# A Nanobody Facing the Helical Surface of a CARD Domain

The target was a CARD domain-containing protein from Characoidei, a group of fishes; CARD domains are small helical bundles that commonly mediate contacts between proteins. The binder was a nanobody of 118 residues, numbered sequentially along the chain rather than by an antibody scheme. Structures and outcomes alike were computed: a model's judgement of the predicted interface, not a laboratory assay, settled every verdict.

Target sequence: LSADELSKVRLELIARVSEAVLKDVIDGLRSSNPPVLTGREANQILQANQVQEDRVGQLVDMVYNKGDVASVLMISILEQKDKHLTEKLDPEVKMNFKLQNNIFPC

Starting nanobody: QVQLVETGGGLVQPGGSLKLSCAASGSILSKSLNGWYRQAPGKQRELVATMYGDVTYNSEDSVKGRFTISRDNAKNTVYLQMNSLKPEDTAVYYCNAKLFRGGIRDYWGQGTQVTVSS

Structure prediction before any mutation:
């Protein structure tokens, strides 16, 4: 995954993810079994960052660095929590999130 | 090509339990996003629970703490354990598998009816 592709995913989510959806996604990732995010990680995103843009950026960075399982689950939770957001995402952004698993496992 | 077959639905009293099964025709469930959805009459199909790898997620509120998704890779089967069933859980339940190989391939079962009624 190139740095340009990661930047596009980050920017699109920053532009479209609301504060309410951000909290719902973090709650979902904390409530998975096993948890994708720890309480400390959730606090880092929400409390150490005062700007919404930085919160979304850090969420995306953490999830991406945790690998395919975390990324697929975040997209699944996003789809549940804001169906219109995921329908409006650039096809290239959706492709990079979902298809990175297909590219590497093949 | 890949077929998903749900079983385990039926009529149950409020407070009862059911375990739904989704058998796949191939060894694909361990490498797919597995989900259970439901559709009540007059409503849109909604996600109930999902899992990818060994990580599971339940949808919020109405099913949290009552429904559990699991998978048996040896049997190539995904389950939905439903406890403390309520009349509002009445719906057709669908098994879904999404494979991310060469694109996104969506597979759906035909559904199994769950009815919660006195």

## The site

The modelled site combined a greasy helical patch, including the target's V69, V72 and I77, with a loop containing N33 and P34. Polar Q80 and positively charged K98 lay among these contacts.

In the starting nanobody, L33 of CDR1 rested on V72. CDR2 supplied much of the interface: Y52 covered V69 and V72, V55 sat against P34 and V69, and T56 paired with N33 through a hydrogen bond between backbones. Y57 reached G28 and I77 and hydrogen-bonded to Q80, which S59 also touched. From CDR3, F100 met V72, K98 and N102, while I104 lay against K98.

Each trial below was compared with the template, meaning the best design reached by that point.

## Trial 1: V55R and G103L

With V55R and G103L introduced, the predicted verdict for binding was a severe impairment, and the template was kept. In CDR2, V55 had nestled against the target's P34 and V69; in CDR3, G103 had only grazed N102. The model could not place the double variant reliably, so no new contacts can be read for either residue. A plausible inference is that the long, charged arginine suited the greasy V69 contact poorly, but the larger leucine at 103 was changed too, and the trial does not separate them.

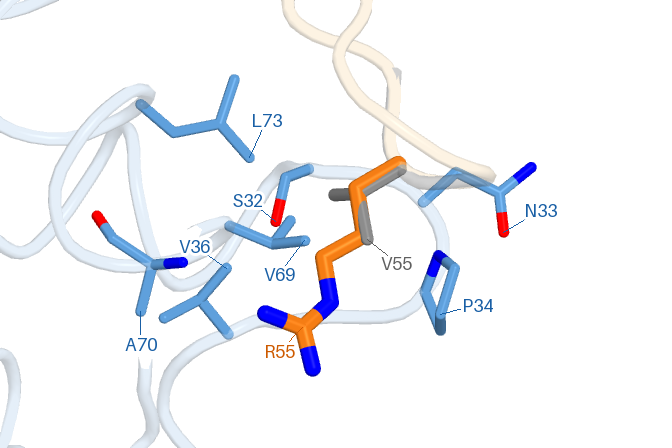
V55R in orange over the old valine in gray, laid onto the earlier design's pose, with target residues including P34, V36 and V69 in blue. In every panel, a dashed line is a polar contact in that particular model; a bond that most other predictions lack is treated as absent in the text.

## Trial 2: Y52L and F100D

The Y52L, F100D variant was predicted to be a far weaker binder than the template, which stayed in place. Y52 in CDR2 had covered the target's V69 and V72, and F100 in CDR3 had touched V72, K98 and N102. Neither replacement had a dependable modelled position. Aspartate's charge probably fitted poorly beside V72, even with the positive K98 nearby. The leucine was greasy enough for its surroundings, but its own effect remained hidden behind its partner's.

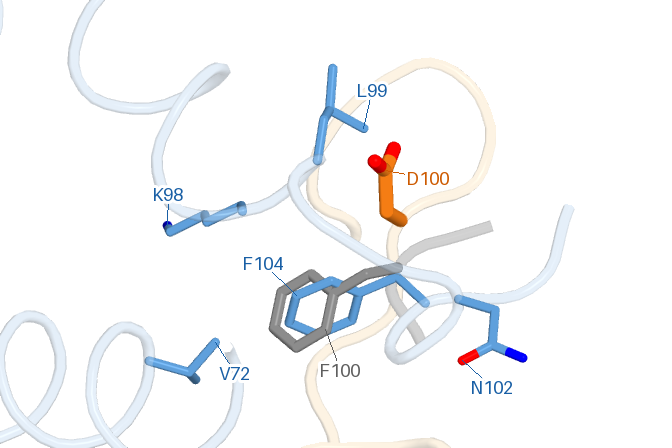
F100D in CDR3, shown with target residues V72, K98, L99, N102 and F104.

## Trial 3: Y52V and R101S

Consider Y52V together with R101S. Relative to the template, the predicted affinity of this binder for the target was raised, and both mutations were carried forward. At position 52, in CDR2, valine kept the tyrosine's contacts with V69 and V72 and added L73. At position 101, in CDR3, the arginine had made no lasting contact, and the serine merely brushed F104. A compact, greasy side chain plausibly suited this patch of valines and leucine, although the gain belonged to the pair and cannot be assigned to valine alone.

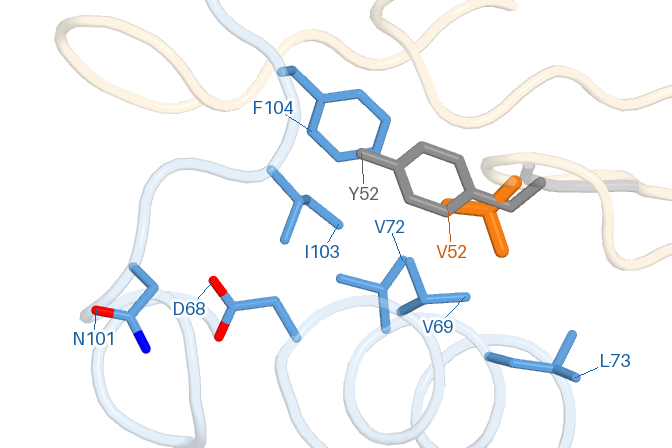
Y52V in CDR2, shown against target residues including V69, V72, L73 and F104.

## Trial 4: L33K and Y57W

When L33K and Y57W were applied, contact with the target was expected to strengthen, and the pair became part of the template. In CDR1, L33 had rested on V72; K33 instead hydrogen-bonded to S76. In CDR2, Y57 had touched G28, L73 and I77 and hydrogen-bonded to Q80. W57 kept contact with all four, added S32, and hydrogen-bonded to S31 and to the backbone of G28. The backbone hydrogen bond from S59 to Q80 disappeared. Tryptophan's broad aromatic surface and polar ring nitrogen probably suited this mixed neighborhood, but the lysine may have contributed as well.

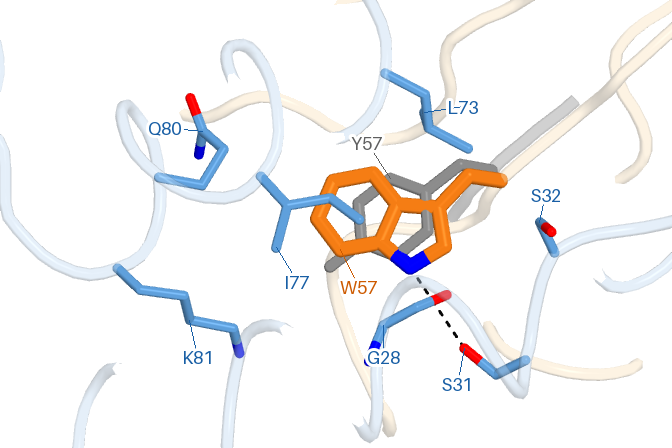
Y57W in CDR2, shown with target residues including G28, S31, S32, I77 and Q80.

## Trial 5: V52L and S101E

Tagged V52L and S101E, the binder was now predicted to bind the target much less readily, so neither mutation was retained. In CDR2, L52 still covered V69 and V72, just as V52 had. In CDR3, S101 had come to rest against the target's C106, and E101 lost that contact. I104 gained one with M95. The added charge at 101 may have been unwelcome, but the modest change in contacts does not account for so large a predicted loss.

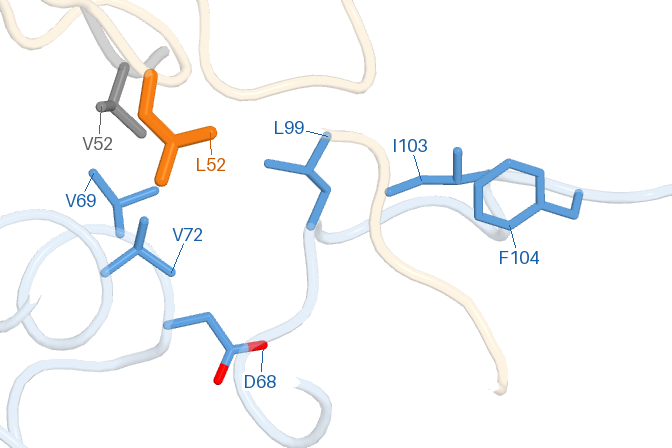
V52L in CDR2, shown beside target residues including V69, V72, L99 and F104.

## Trial 6: F100Y

With F100Y introduced, the predicted verdict for binding was essentially no change, and the template kept its phenylalanine. This CDR3 residue had touched the target's V72, K98 and F104. The tyrosine kept V72 and K98 but met I103 in place of F104. The two side chains share an aromatic ring and differ by one hydroxyl, which probably explains why the exchange was tolerated. Because F100Y was tested alone, the result speaks directly about this position.

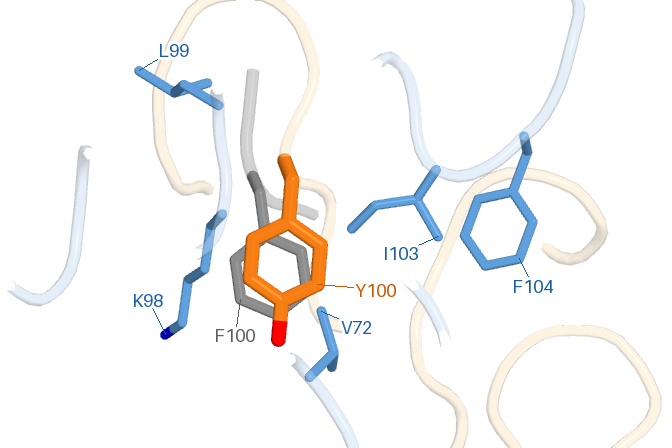
F100Y in CDR3, shown with target residues V72, K98, L99, I103 and F104.

## Trial 7: V52D and F100P

The V52D, F100P variant was predicted to be a far weaker binder than the template, and both changes were dropped. They struck two greasy contacts at once: V52 of CDR2 on V69 and V72, and F100 of CDR3 on V72, K98 and F104. Neither new residue could be positioned with confidence. Aspartate placed a charge where the target offered valines, a likely mismatch. Proline also removed the aromatic ring and stiffened the loop, so the damage cannot be divided between them.

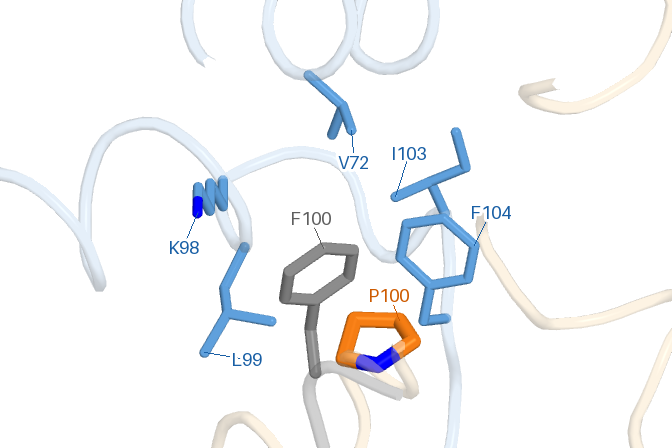
F100P in CDR3, laid onto the earlier design's pose, with target residues including V72, K98 and F104.

## Trial 8: V55M and I104Y

Consider V55M with I104Y. Relative to the template, the predicted affinity for the target was sharply lowered, and the template stood. In CDR2, M55 held the valine's contacts with P34 and V69 and extended to V36 and L73. In CDR3, I104 had lightly touched M95 and K98, whereas Y104 retained only a faint touch on M95. The bulkier tyrosine may have fitted poorly, but the contacts leave most of the loss unexplained. Extra reach at position 55 did not rescue the pair.

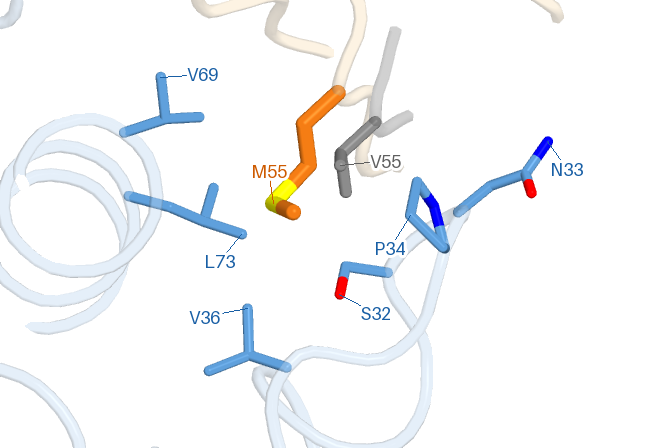
V55M in CDR2, shown with target residues S32, N33, P34, V36, V69 and L73.

## Trial 9: V52M and F100D

When V52M and F100D were applied, contact with the target was expected to weaken, and the mutations were set aside. M52 in CDR2 kept V69 but lost V72. D100 in CDR3 held none of the phenylalanine's contacts with V72, K98 and F104, and the whole binder settled differently on the target. The likeliest reading is that a small, charged side chain could not replace a large aromatic one here, though methionine's narrower contact may also have mattered.

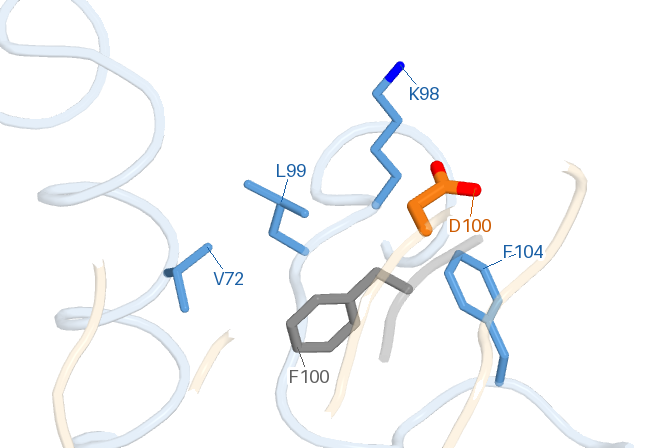
F100D in CDR3, shown with target residues V72, K98, L99 and F104.

## Trial 10: T56V

Tagged T56V, the binder was now predicted to bind the target much less readily, and T56 was retained. This CDR2 residue had joined the target's N33 through a hydrogen bond between backbones. The valine variant had no reliable modelled placement. Valine is close to threonine in size but lacks its hydroxyl, so the loss of polarity is a reasonable suspect. The recorded hydrogen bond did not use the side chain, however, so the contacts do not explain the result directly. As a single mutation, it at least assigns the predicted loss to this position.

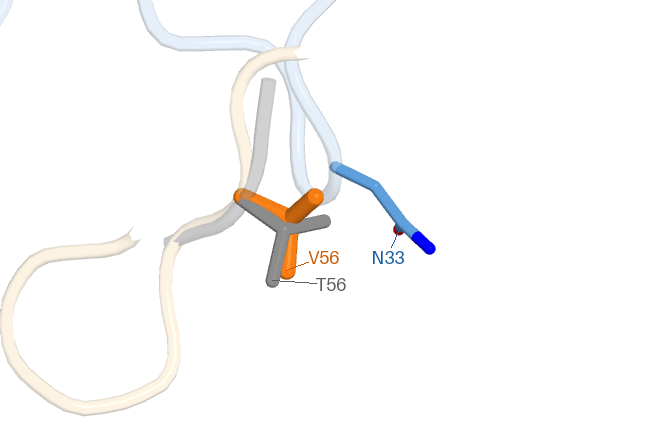
T56V in CDR2, laid onto the earlier design's pose near target residue N33.

## Trial 11: D54F and F100L

With D54F and F100L introduced, the predicted verdict for binding was impairment, and the template was unchanged. In CDR2, both D54 and F54 made only glancing contact with the target's N33 and P34. In CDR3, L100 retained V72 and F104, gained I103 and lost K98, while the binder shifted on the surface. Leucine is greasy but lacks phenylalanine's flat ring, which may have mattered. The exposed phenylalanine at 54 is an equally possible contributor.

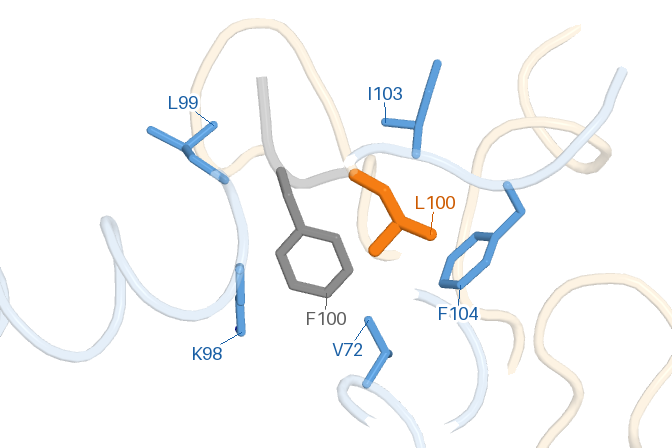
F100L in CDR3, shown with target residues V72, K98, L99, I103 and F104.

## Trial 12: V52G and S101Y

The V52G, S101Y variant was predicted to be a far weaker binder than the template, and it was not adopted. V52 of CDR2 had covered V69 and V72, and S101 of CDR3 had rested against C106. The model gave no trustworthy placement for either replacement. Glycine has no side chain with which to cover the two valines, a probable part of the loss. The much larger tyrosine at 101 could also have disturbed the fit.

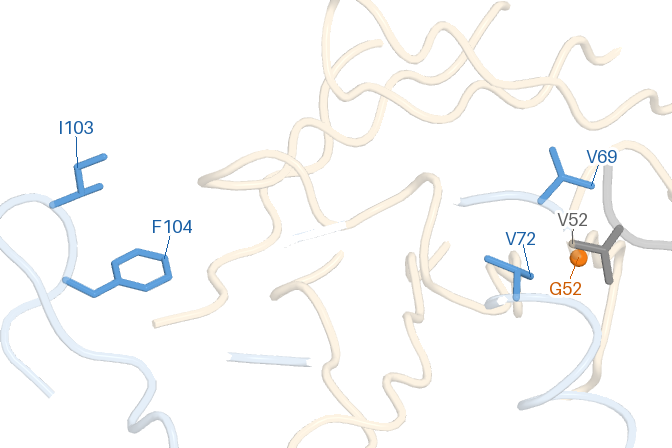
V52G in CDR2, shown with target residues V69, V72, I103 and F104.

## Trial 13: S59Q and F100L

Consider S59Q alongside F100L. Relative to the template, the predicted affinity for the target was greatly lowered, and neither mutation was kept. In CDR2, Q59 touched Q80 and K81 as lightly as S59 had. In CDR3, L100 held V72 but lost K98 and F104. The binder also moved, and W57 gave up its contact with Q80. The longer glutamine may have crowded the neighborhood of W57, but the trial cannot separate that effect from the loss of the ring at 100.

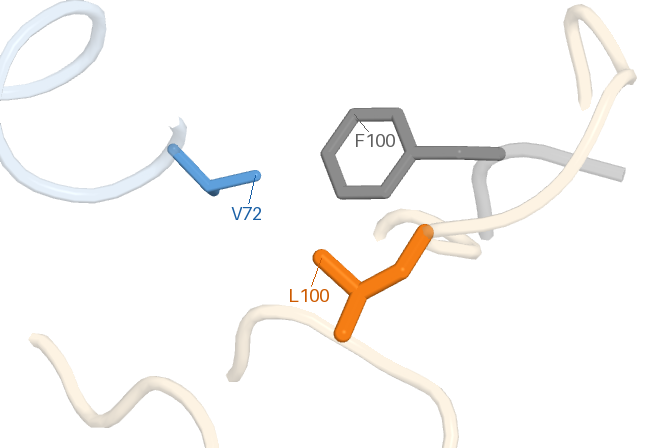
F100L in CDR3, with the old binder laid onto the new pose and target residue V72 drawn.

## Trial 14: F100H and G103A

When F100H and G103A were applied, contact with the target was expected to persist at much the same strength, and the template remained as it was. Both positions lie in CDR3. H100 exchanged the phenylalanine's firm contacts with V72, K98 and F104 for light touches on L99, N102 and I103. A103 lost the glycine's faint touch on M95. Histidine does preserve an aromatic ring, but the contacts offer no clear reason why so much could be surrendered without a predicted cost.

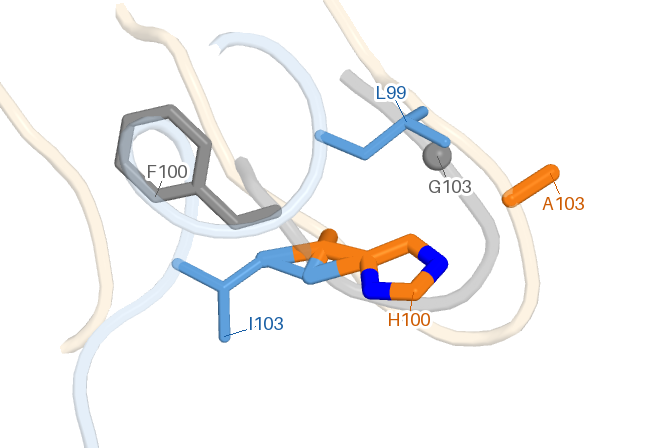
F100H and G103A in CDR3, with the old binder laid onto the new pose and target residues L99 and I103 drawn.

## Trial 15: V52Y and W57Y

Tagged V52Y and W57Y, the binder was now predicted to bind the target less readily, and the template kept V52 and W57. Both changes restored the starting residues in CDR2. Y52 covered V69 and V72 and added D68. Y57 held G28, L73 and I77 but lost S32, Q80 and the hydrogen bonds to S31 and the G28 backbone. The pose moved, S59 regained its backbone hydrogen bond to Q80, and F100 lost F104. Tyrosine's smaller ring system probably covered less of the site at 57, though position 52 had changed too.

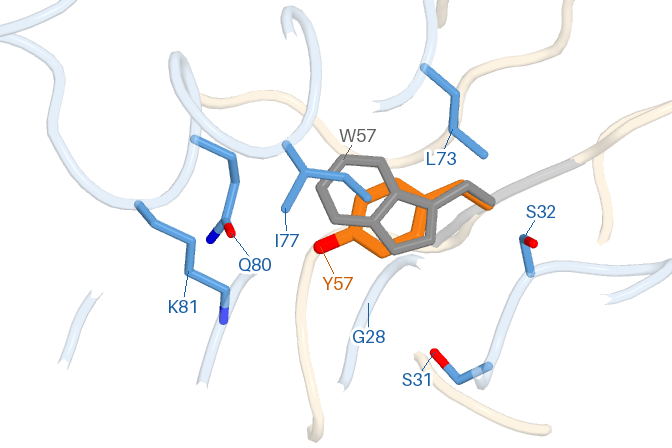
W57Y in CDR2, with the old binder laid onto the new pose and target residues including G28, S31, S32 and Q80.

## Trial 16: K98E

With K98E introduced, the predicted verdict for binding was improvement, and the mutation entered the template. The binder's K98, in CDR3, had made no lasting contact with the target. Its replacement, E98, formed a salt bridge with the target's own K98. Elsewhere, V52 gained F104, and I104 gained M95 and L99. Opposite charges attract, whereas the original lysine carried the same charge as its new partner; that is the likely basis of the gain. No other mutation was present to share the credit.

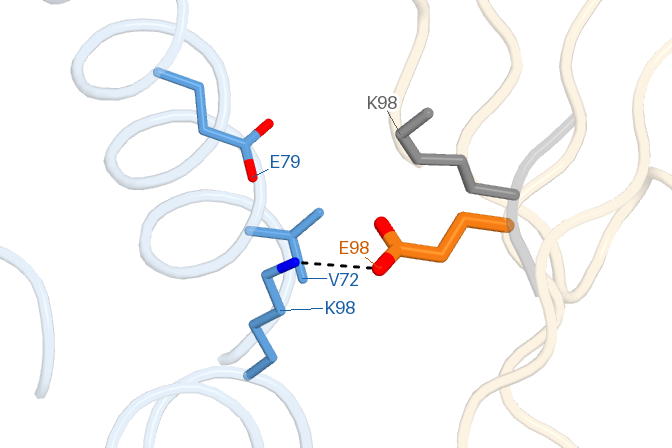
The binder's K98E in CDR3, shown with target residues V72, E79 and K98.

## Trial 17: F100I

The F100I variant was predicted to be no different from the template in binding, and the phenylalanine stayed. In CDR3, I100 kept V72, L99 and F104 but lost the target's K98. I104 also lost K98, along with L99. In partial exchange, L47 reached Q80, and T56 hydrogen-bonded to the backbone of N33. Isoleucine's greasy surface probably preserved enough of the original character, with gains and losses roughly balancing. The single mutation showed that an aromatic ring was not strictly required in this predicted setting.

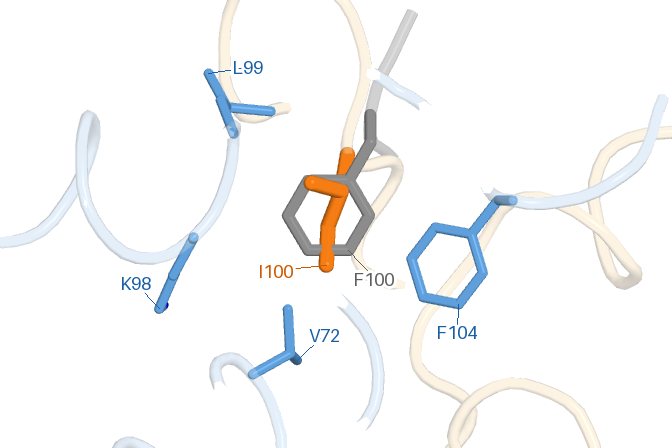
F100I in CDR3, shown with target residues V72, K98, L99 and F104.

## Trial 18: D54N and F100M

Consider D54N with F100M. Relative to the template, the predicted affinity for the target was neither raised nor lowered to any meaningful degree, and the template was left alone. In CDR2, N54 touched N33 and P34 as lightly as D54 had. In CDR3, M100 kept V72, L99 and F104 but lost K98, while K33 gained contact with S76. Methionine is large and greasy, so it could plausibly stand in for phenylalanine, although the pairing leaves each separate effect uncertain.

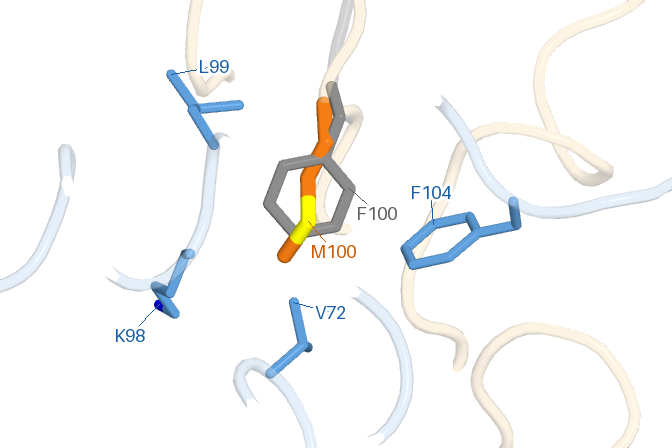
F100M in CDR3, shown with target residues V72, K98, L99 and F104.

## The resulting design

The overall best was the template established by K98E, which also carried Y52V, R101S, L33K and Y57W. It was predicted to bind far better than the starting nanobody, through a confidently modelled interface.

Final nanobody: QVQLVETGGGLVQPGGSLKLSCAASGSILSKSKNGWYRQAPGKQRELVATMVGDVTWNSEDSVKGRFTISRDNAKNTVYLQMNSLKPEDTAVYYCNAELFSGGIRDYWGQGTQVTVSS

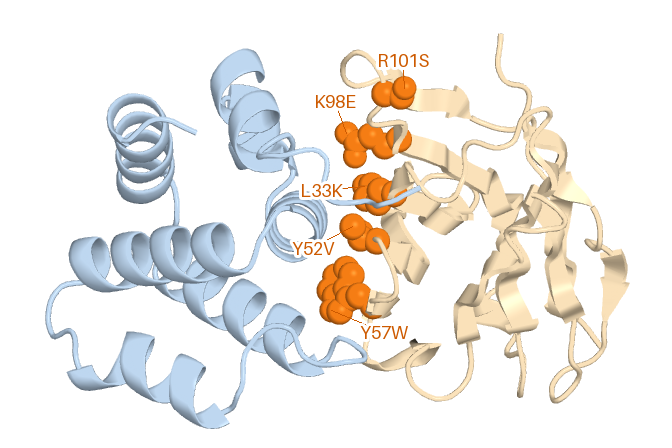
The whole final complex, with the target in pale blue, the binder in pale orange and the side chains that differ from the start as orange spheres.

## What this target wants from a binder

The predictions favor a CDR2 that carries much of the interface. Position 52 calls for a compact, greasy side chain over V69 and V72, and valine served best. Leucine, methionine, glycine, aspartate and a return to tyrosine all appeared in weaker predicted designs, but always with a partner mutation. Position 57 favors tryptophan, which combines broad contact with hydrogen bonds near G28 and S31; its support also comes from paired changes. T56 deserves protection, since valine alone brought a large predicted loss. V55 is best left in place, with the caution that arginine and methionine were tried only in company.

In CDR3, the clearest lesson is charge: a glutamate at binder position 98 can meet the target's K98. Position 100 is more forgiving. Tyrosine and isoleucine were tolerated alone, and histidine and methionine in pairs, so phenylalanine is a sound choice but not a unique one. Aspartate, proline and leucine there accompanied losses and are better avoided, though none was isolated. A small serine at 101 belonged to an improved pair, while glutamate and tyrosine there appeared in much weaker ones. In CDR1, K33 offers a hydrogen bond to S76, but its separate value remains unproven.

Overall, the predictions favor compact greasy cover over the valines, a broad aromatic beside G28 and I77, and negative charge placed where it meets the target's lysine rather than its greasy patch.